The target is a glutaredoxin domain-containing protein from Heyndrickxia oleronia.

Target sequence: MKITVYSSDTCPHCVSLKKWLKNNQIDYIEKNVKKAKFAEELQNKGIKVIPYMTIEDENTKEVDSFVGFNPKILAERLL

Starting nanobody, numbered sequentially along its chain: QVQLQESGGGLVQAGGSLRLSCAASGNLRGLLLMGWYRQAPGKERELVAGIDTDGDTEYADSVKGRFTISRDNAKNTVYLQMNSLKPEDTAVYYCAVNILRQEPGFVLERYWGQGTQVTVSS

The two are predicted to dock like this:
Amino acid sequence: MKITVYSSDTCPHCVSLKKWLKNNQIDYIEKNVKKAKFAEELQNKGIKVIPYMTIEDENTKEVDSFVGFNPKILAERLL
Amino acid sequence: QVQLQESGGGLVQAGGSLRLSCAASGNLRGLLLMGWYRQAPGKERELVAGIDTDGDTEYADSVKGRFTISRDNAKNTVYLQMNSLKPEDTAVYYCAVNILRQEPGFVLERYWGQGTQVTVSS
């Protein structure tokens, strides 16, 4: 399972999501949108709201995506 | 509301240099990144260079070693020094800023300048 989070250090919802993932011992790749290449990735996806999280199943290659921080939905999906 | 004013474009012979400037004004709260993009006729706009609030820079592979982005925080101004110019660098150059707006969510907004023409003749 490959988890990616597009985030900013100045976004409280992003900080909360990253803290929740760490507290639940869930590994993830952070793509900070202060970097032009990661901002361009979101632009190309049509995503304007952060945090934006993807979960890729490494076997099926299916991708789930989540906008914002909803710990109840994330717990149901990941725990 | 953000306004961006580019300057410094023009006509130059191959091998020459130009320096672009972009002054930003208005509500810059939440600024994450300032950058330069370019669009040649018949092509899509592409990132040329970016500089973030920590001063870290990024460059397109095609301009590395020839172009340098820098900023003056006191003037909210970003510069693009373009050296060793090639005809392939001919494009309209656009300044852009990325801003994180906090209400009603954390929304990434991008603002564009009007563009400045750079023409490199052989």

Every structure and effect on binding described here is a presumably sensible estimate from a structure prediction model, and none has been measured.

What happens when the nanobody takes p.Asp52Tyr in CDR2, along with p.Leu100Val and p.Phe106Tyr in CDR3? The calculation strongly disfavors the combination and cannot place it reliably on the target. In the parent sequence, Asp52 forms a salt bridge with target Lys35, Leu100 rests against target Ile50, and Phe106 covers target Cys11, Pro12 and His13. Losing a charge, shortening a hydrophobic side chain or adding bulk could each be responsible.

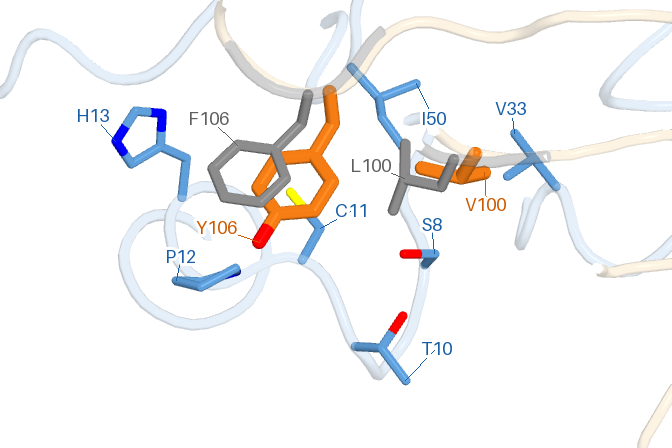
Mutations p.Phe106Tyr and p.Leu100Val near target Cys11, Pro12, His13 and Ile50, with old side chains gray, new ones orange and target residues blue. These views use one predicted model apiece and draw its polar contacts as dashes; some don't hold up in repeat predictions, and the text doesn't count them.

How does the starting sequence respond to p.Arg29Asp and p.Leu33Asn in CDR1, together with p.Asp52Thr and p.Pro104Asp? Predicted affinity is essentially unchanged, and the parent sequence stays. Leu33 only leaned on target Ala36, whereas Asn33 also hydrogen-bonds to the backbone of target Val33 and Lys34. However, Thr52 cannot pair with target Lys35, and the binder's Asp54 loses its salt bridge to target Lys34, so gains and losses may cancel. Positions 29 and 104 make no lasting contact.

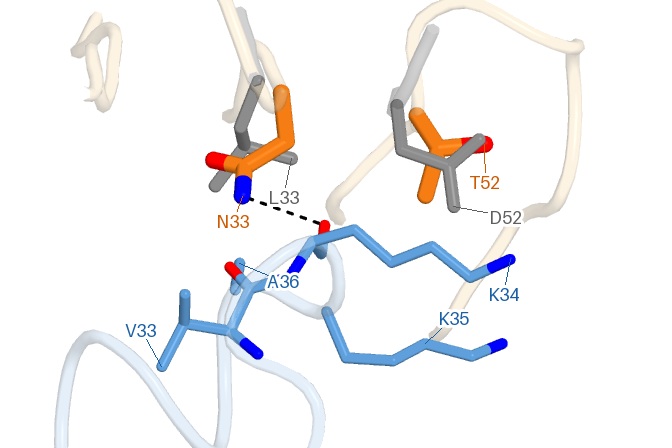
Mutations p.Leu33Asn and p.Asp52Thr beside target Val33, Lys34, Lys35 and Ala36.

What about p.Leu33Asn paired with p.Phe106Tyr? Predicted affinity increases, and this becomes the parent sequence. The Asn33 amide again bonds to the backbone of target Val33 and Lys34, which a leucine side chain cannot do, and this time the CDR2 salt bridges survive. Tyr106 keeps target Cys11, Pro12 and the backbone hydrogen bond to Ile50, though it leaves His13. The binder's framework Tyr37 lets go of target Glu40, while its Leu47, Asn98 and Leu108 gain contacts along that helical stretch. The new backbone bonds are a plausible explanation, but the two mutations share the credit.

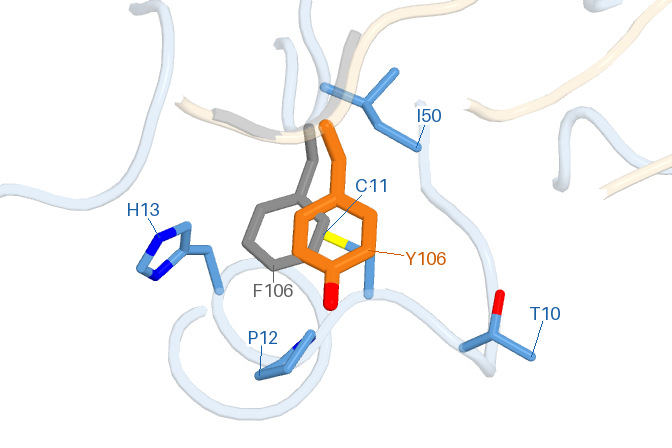
Mutation p.Phe106Tyr beside target Thr10, Cys11, Pro12, His13 and Ile50.

Next, what do p.Asp54Glu and p.Glu58Ile do to CDR2? Predicted affinity decreases sharply. Glu54 preserves the salt bridge to target Lys34. Glu58, though, had been hydrogen-bonding to the backbone of target Ala36 and Lys37, and Ile58 can only lie against them. A carboxylate suits the exposed backbone amides at the start of a helix, so its removal is the likelier cause.

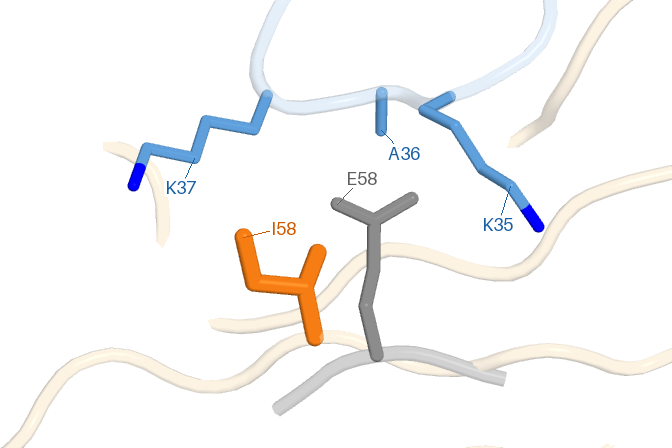
Mutation p.Glu58Ile beside target Lys35, Ala36 and Lys37.

Suppose we combine p.Asn33Ile, p.Asp52Gln, p.Asp56Glu and p.Leu108Arg: what follows? The set is heavily disfavored by the calculation, with no dependable binding geometry. Isoleucine cannot reproduce the side-chain hydrogen bonds of Asn33, and glutamine lacks the charge that Asp52 offered target Lys35, although position 56 stays acidic. Arginine replaces a leucine nestled against target Leu42, bringing positive charge to a lysine-rich face. Any of these might contribute.

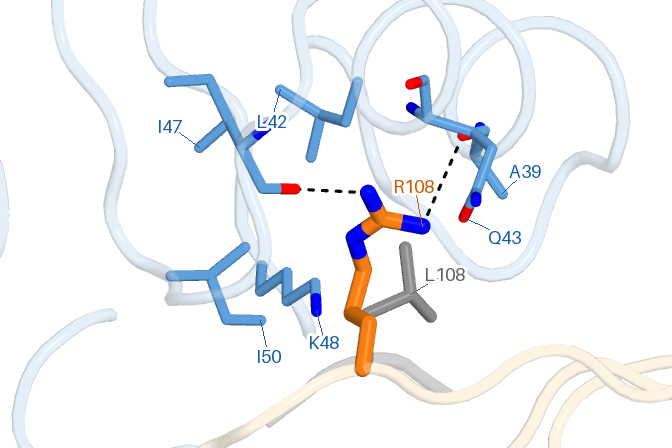
Mutation p.Leu108Arg among target Ala39, Leu42, Lys48 and Ile50.

How does a round of p.Leu32Pro, p.Tyr106Asp and p.Leu108Ser turn out? Predicted affinity falls steeply, and the model settles on no trustworthy complex. All three original residues supplied nonpolar contact: Leu32 with target Val33, Tyr106 with target Cys11 and Pro12, and Leu108 with target Leu42. Small polar side chains probably leave those surfaces uncovered, while proline may also distort CDR1.

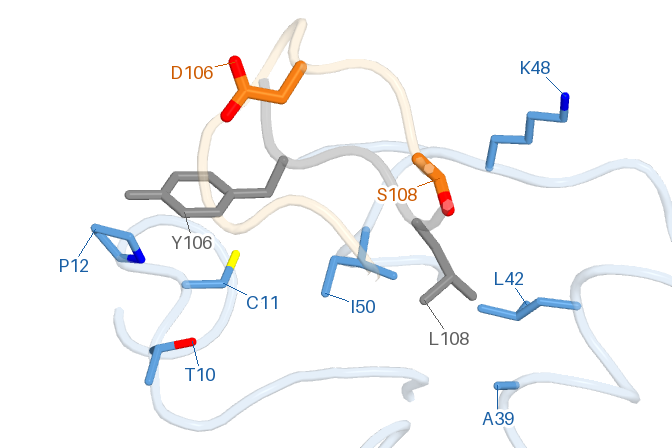
Mutations p.Tyr106Asp and p.Leu108Ser, overlaid on the parent's pose near target Cys11, Pro12, Leu42 and Ile50.

Where do p.Asp52Gly, p.Asp56His, p.Glu58Gly and p.Tyr106Ile lead? The calculation disfavors them by a wide margin and leaves the binding mode uncertain. Three acidic residues that met target Lys35 disappear together, including Glu58 with its bonds to the target backbone. Ile106 remains hydrophobic but lacks the flat ring that lay over target Pro12. The loss of charge complementarity may matter, though no mutation is isolated.

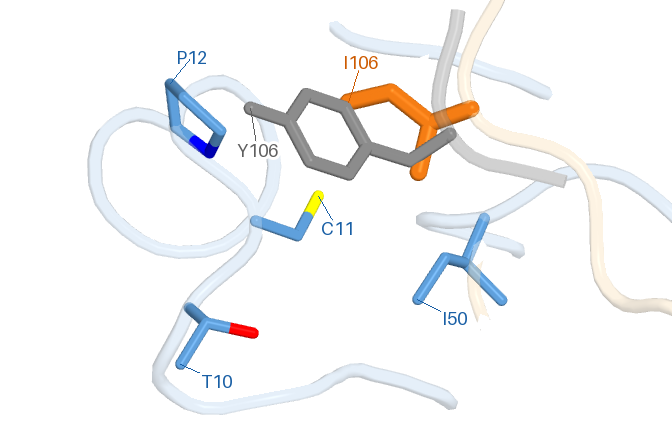
Mutation p.Tyr106Ile near target Thr10, Cys11, Pro12 and Ile50.

And if the mutations are p.Asp52Ser, p.Asp56Glu and p.Arg110Pro? The calculation favors them, and all three enter the parent sequence. Ser52 gives up the salt bridge to target Lys35 but still sits against Lys34. The longer Glu56 switches its salt bridge from target Lys35 to Lys34, joining the binder's Asp54 there. Pro110 touches target Gln43 as arginine did, and the binder's Asn98 gains a hydrogen bond to that glutamine. Gathering acids around one lysine may help, as may shedding a positive charge near a basic surface.

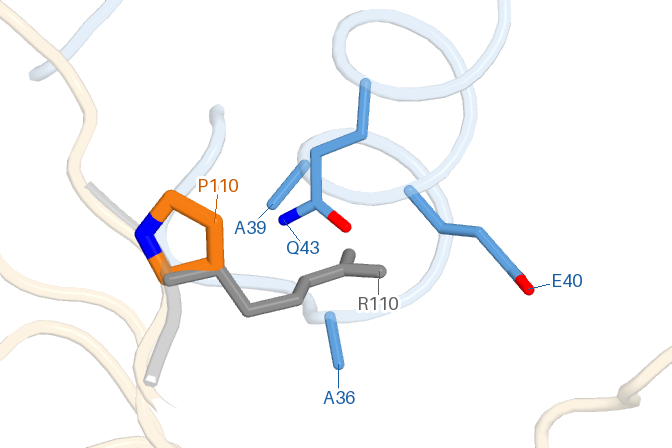
Mutation p.Arg110Pro beside target Ala36, Ala39, Glu40 and Gln43.

What comes of p.Glu58Lys, p.Asn98Leu, p.Gly105Pro and p.Leu108Phe together? There is a large decrease in predicted affinity, and no convincing arrangement emerges. Lys58 reverses the charge between target Lys35 and Lys37, making it a natural suspect. Leu98 cannot hydrogen-bond to target Gln43, proline restricts the loop where Gly105 grazed target His13, and Phe108 needs more room than the leucine beside target Ala39.

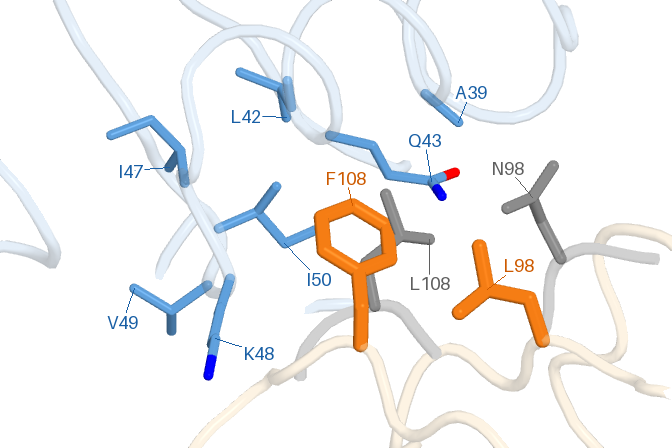
Mutations p.Leu108Phe and p.Asn98Leu near target Ala39, Leu42, Gln43 and Ile50.

What is the effect of p.Ser52Thr with p.Pro110Ala? Predicted affinity decreases. Thr52 still meets target Lys34, but the binder's Asp54 loses its salt bridge to that lysine, as in the earlier round containing Thr52. The extra methyl group may disturb the lysine's position. Ala110 also makes only faint contact with target Gln43, so the cost could be shared.

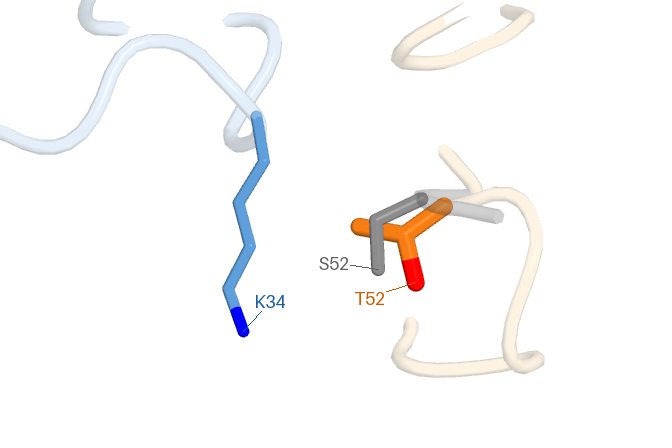
Mutation p.Ser52Thr beside target Lys34.

How do p.Asn33His, p.Tyr106Phe and p.Pro110Asn compare with the parent sequence? They are disfavored by the calculation. Each keeps its predecessor's contacts: His33 bonds to the backbone of target Val33 and Lys34, Phe106 covers target Cys11 through His13, and Asn110 meets target Gln43. Elsewhere, the binder's Ser52 slips off target Lys34, and its Asn98 and Leu108 leave target Ala39. That suggests a looser fit without revealing which mutation causes it.

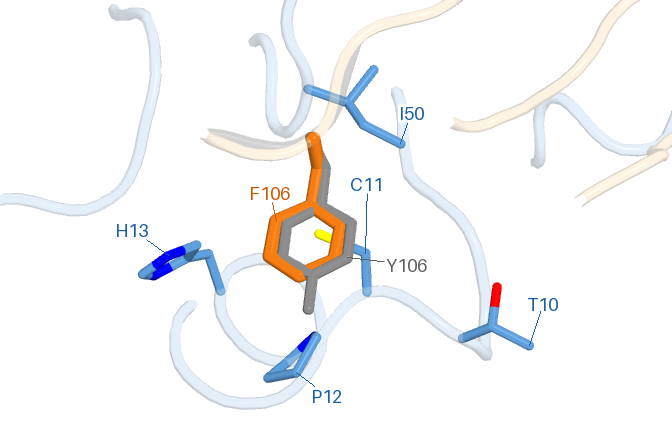
Mutation p.Tyr106Phe beside target Cys11, Pro12, His13 and Ile50.

What should we expect from p.Arg29Asp, p.Asn98Leu, p.Pro104Arg and p.Glu109Tyr? Predicted affinity rises, and the four are carried forward as the parent sequence. Positions 29, 104 and 109 have no persistent target contact before or after. Leu98 sacrifices the hydrogen bond to target Gln43 and only brushes target Val33 and Ala39. The binder's Leu100 now reaches target Cys11 and its Leu108 reaches target Ile50, while some contacts with target Val33, Ala36 and Ala39 lapse. CDR3 may be settling better against the nonpolar patch, but the contacts do not clearly explain the gain.

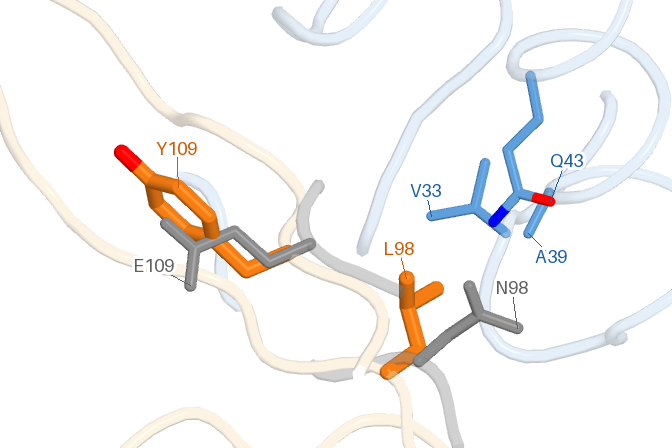
Mutations p.Asn98Leu and p.Glu109Tyr, shown with target Val33, Ala39 and Gln43.

What does the model make of p.Glu56Tyr and p.Tyr106Asn? It predicts a decrease in affinity. Tyr56 lies against target Lys35 instead of forming a salt bridge with Lys34. Asn106 retains the backbone bond to target Ile50 and touches Cys11, but no longer covers Pro12 or His13. A new hydrogen bond from the binder's Gln102 to the backbone of target Thr10 apparently cannot offset losing both a charge and a ring.

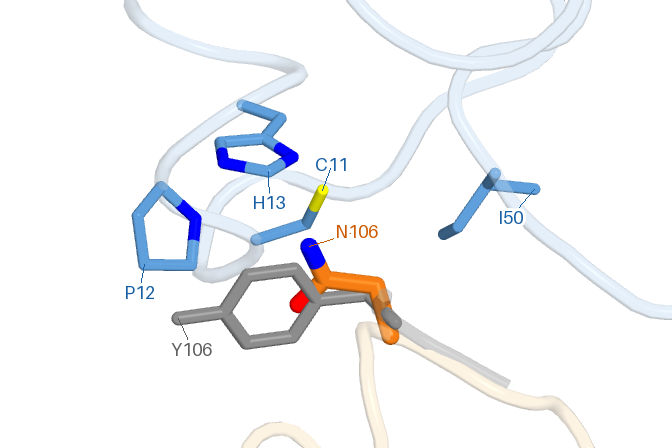
Mutation p.Tyr106Asn beside target Cys11, Pro12, His13 and Ile50.

Now take p.Leu98Asp and p.Tyr106Lys: which way does the prediction move? Predicted affinity drops a long way, and the nanobody has no well-defined placement. Asp98 puts a charge where leucine skimmed the nonpolar target residues Val33 and Ala39. Lys106 substitutes a flexible, charged chain for the ring over target Cys11, Pro12 and His13. Burying either charge without a partner would probably be costly.

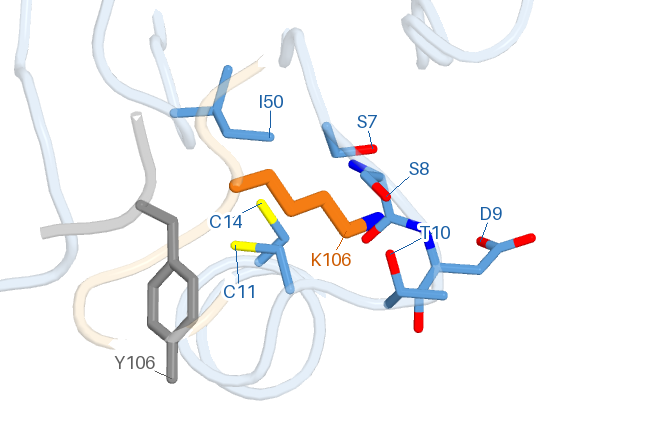
Mutation p.Tyr106Lys, overlaid on the parent's pose near target Thr10, Cys11, Cys14 and Ile50.

What results from p.Ser52Asp, p.Leu100Phe and p.Tyr106Phe? The calculation strongly disfavors this trio. Asp52 regains its salt bridge with target Lys35, but the binder's Glu56 loses its own with Lys34, so the neighboring acids may interfere with each other. Phe100 touches target Cys11 and Ile50 as leucine did, while Phe106 loses Cys11, perhaps nudged aside by the larger neighbor. These modest shifts only partly account for so large a decline.

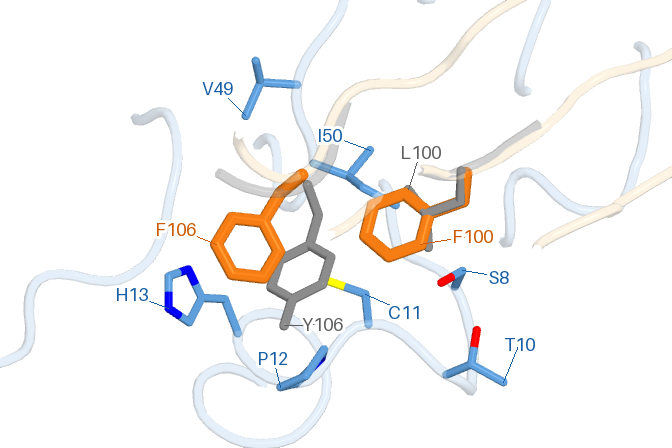
Mutations p.Tyr106Phe and p.Leu100Phe near target Cys11, Pro12, His13 and Ile50.

How does the nanobody fare with p.Glu58Ile, p.Leu98Ile, p.Tyr106Trp and p.Leu108Glu? Predicted affinity decreases greatly, with no credible docking arrangement. Ile58 cannot make glutamate's hydrogen bonds to the target backbone, and Glu108 brings a charge to where leucine lay against target Val33 and Ile50. Both look poorly matched, although the larger ring at 106 and the altered branching at the lightly engaged position 98 cannot be cleared.

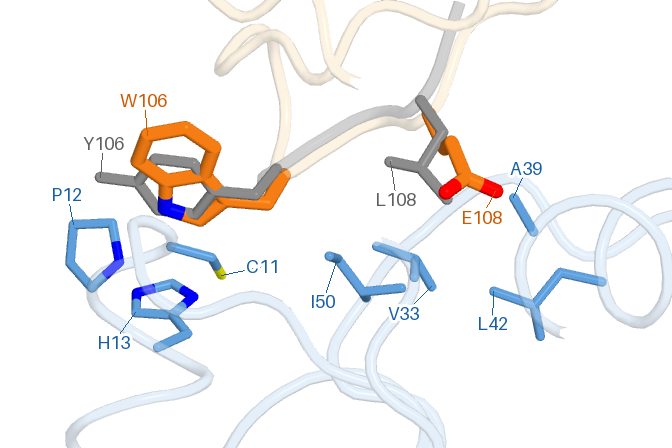
Mutations p.Tyr106Trp and p.Leu108Glu near target Cys11, Pro12, His13, Val33 and Ile50.

What happens with p.Asp54Glu, p.Glu58Tyr and p.Tyr106Trp? This round is markedly disfavored by the calculation. Glu54 keeps the salt bridge to target Lys34, and Trp106 reproduces tyrosine's contacts. Tyr58, however, merely rests against target Lys37, without glutamate's bonds to the backbone of Ala36 and Lys37. That loss is the clearest suspect, though p.Asp54Glu also accompanied it in the earlier round with Ile58 and may contribute.

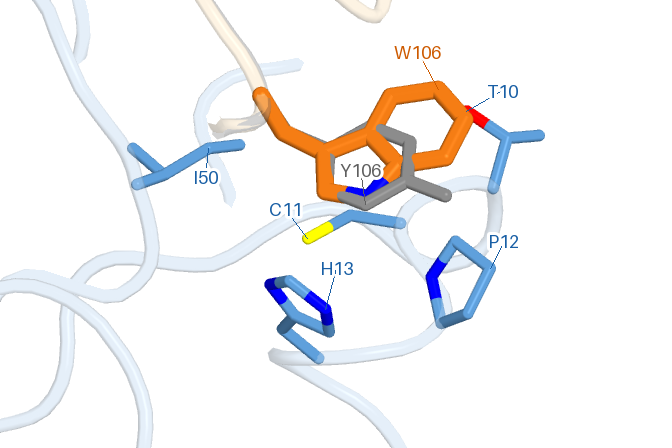
Mutation p.Tyr106Trp beside target Cys11, Pro12, His13 and Ile50.

The best design overall is the parent sequence established in round twelve. It carries p.Arg29Asp, p.Leu33Asn, p.Asp52Ser, p.Asp56Glu, p.Asn98Leu, p.Pro104Arg, p.Phe106Tyr, p.Glu109Tyr and p.Arg110Pro. The calculation favors it strongly over the starting nanobody and models its interface with confidence.

Final sequence: QVQLQESGGGLVQAGGSLRLSCAASGNLDGLLNMGWYRQAPGKERELVAGISTDGETEYADSVKGRFTISRDNAKNTVYLQMNSLKPEDTAVYYCAVLILRQERGYVLYPYWGQGTQVTVSS

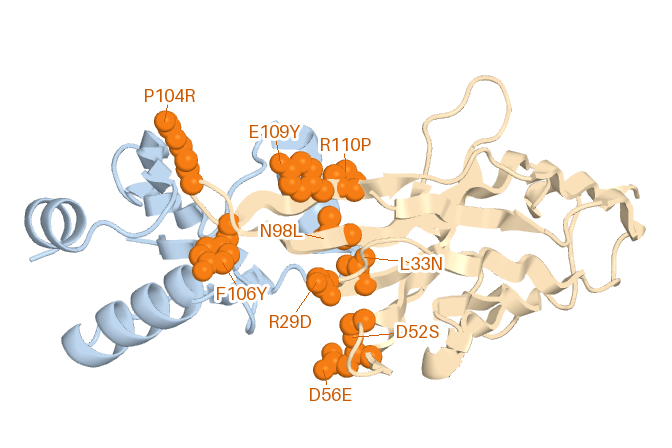
The whole final complex, with the target pale blue, the binder pale orange and side chains that differ from the start as orange spheres.

So what does this target want from a binder? Around the target's Val33 to Lys37, the predictions favor polar and acidic partners. These are Asn33 bonding to the backbone, Asp54 and Glu56 pairing with target Lys34, a small serine at 52, and Glu58 meeting the backbone at the start of the helix. Framework Leu47 adds nonpolar contact with target Ala36 and Lys37.

Across target Cys11, Pro12, His13, Val33 and Ile50, the predictions favor nonpolar cover from the binder's Leu100, Leu108 and an aromatic ring at 106, with tyrosine in the best design. The backbones of binder residues 106 and 108 hydrogen-bond to target Ile50 and Lys48 respectively, and Val107 lies against that lysine.

The predictions argue against replacing Glu58 or Leu108, putting a charged or small polar side chain at 106, or enlarging position 52 or 100. Because every round changes several residues together, these preferences are inferences from combinations and remain to be tested by experiment.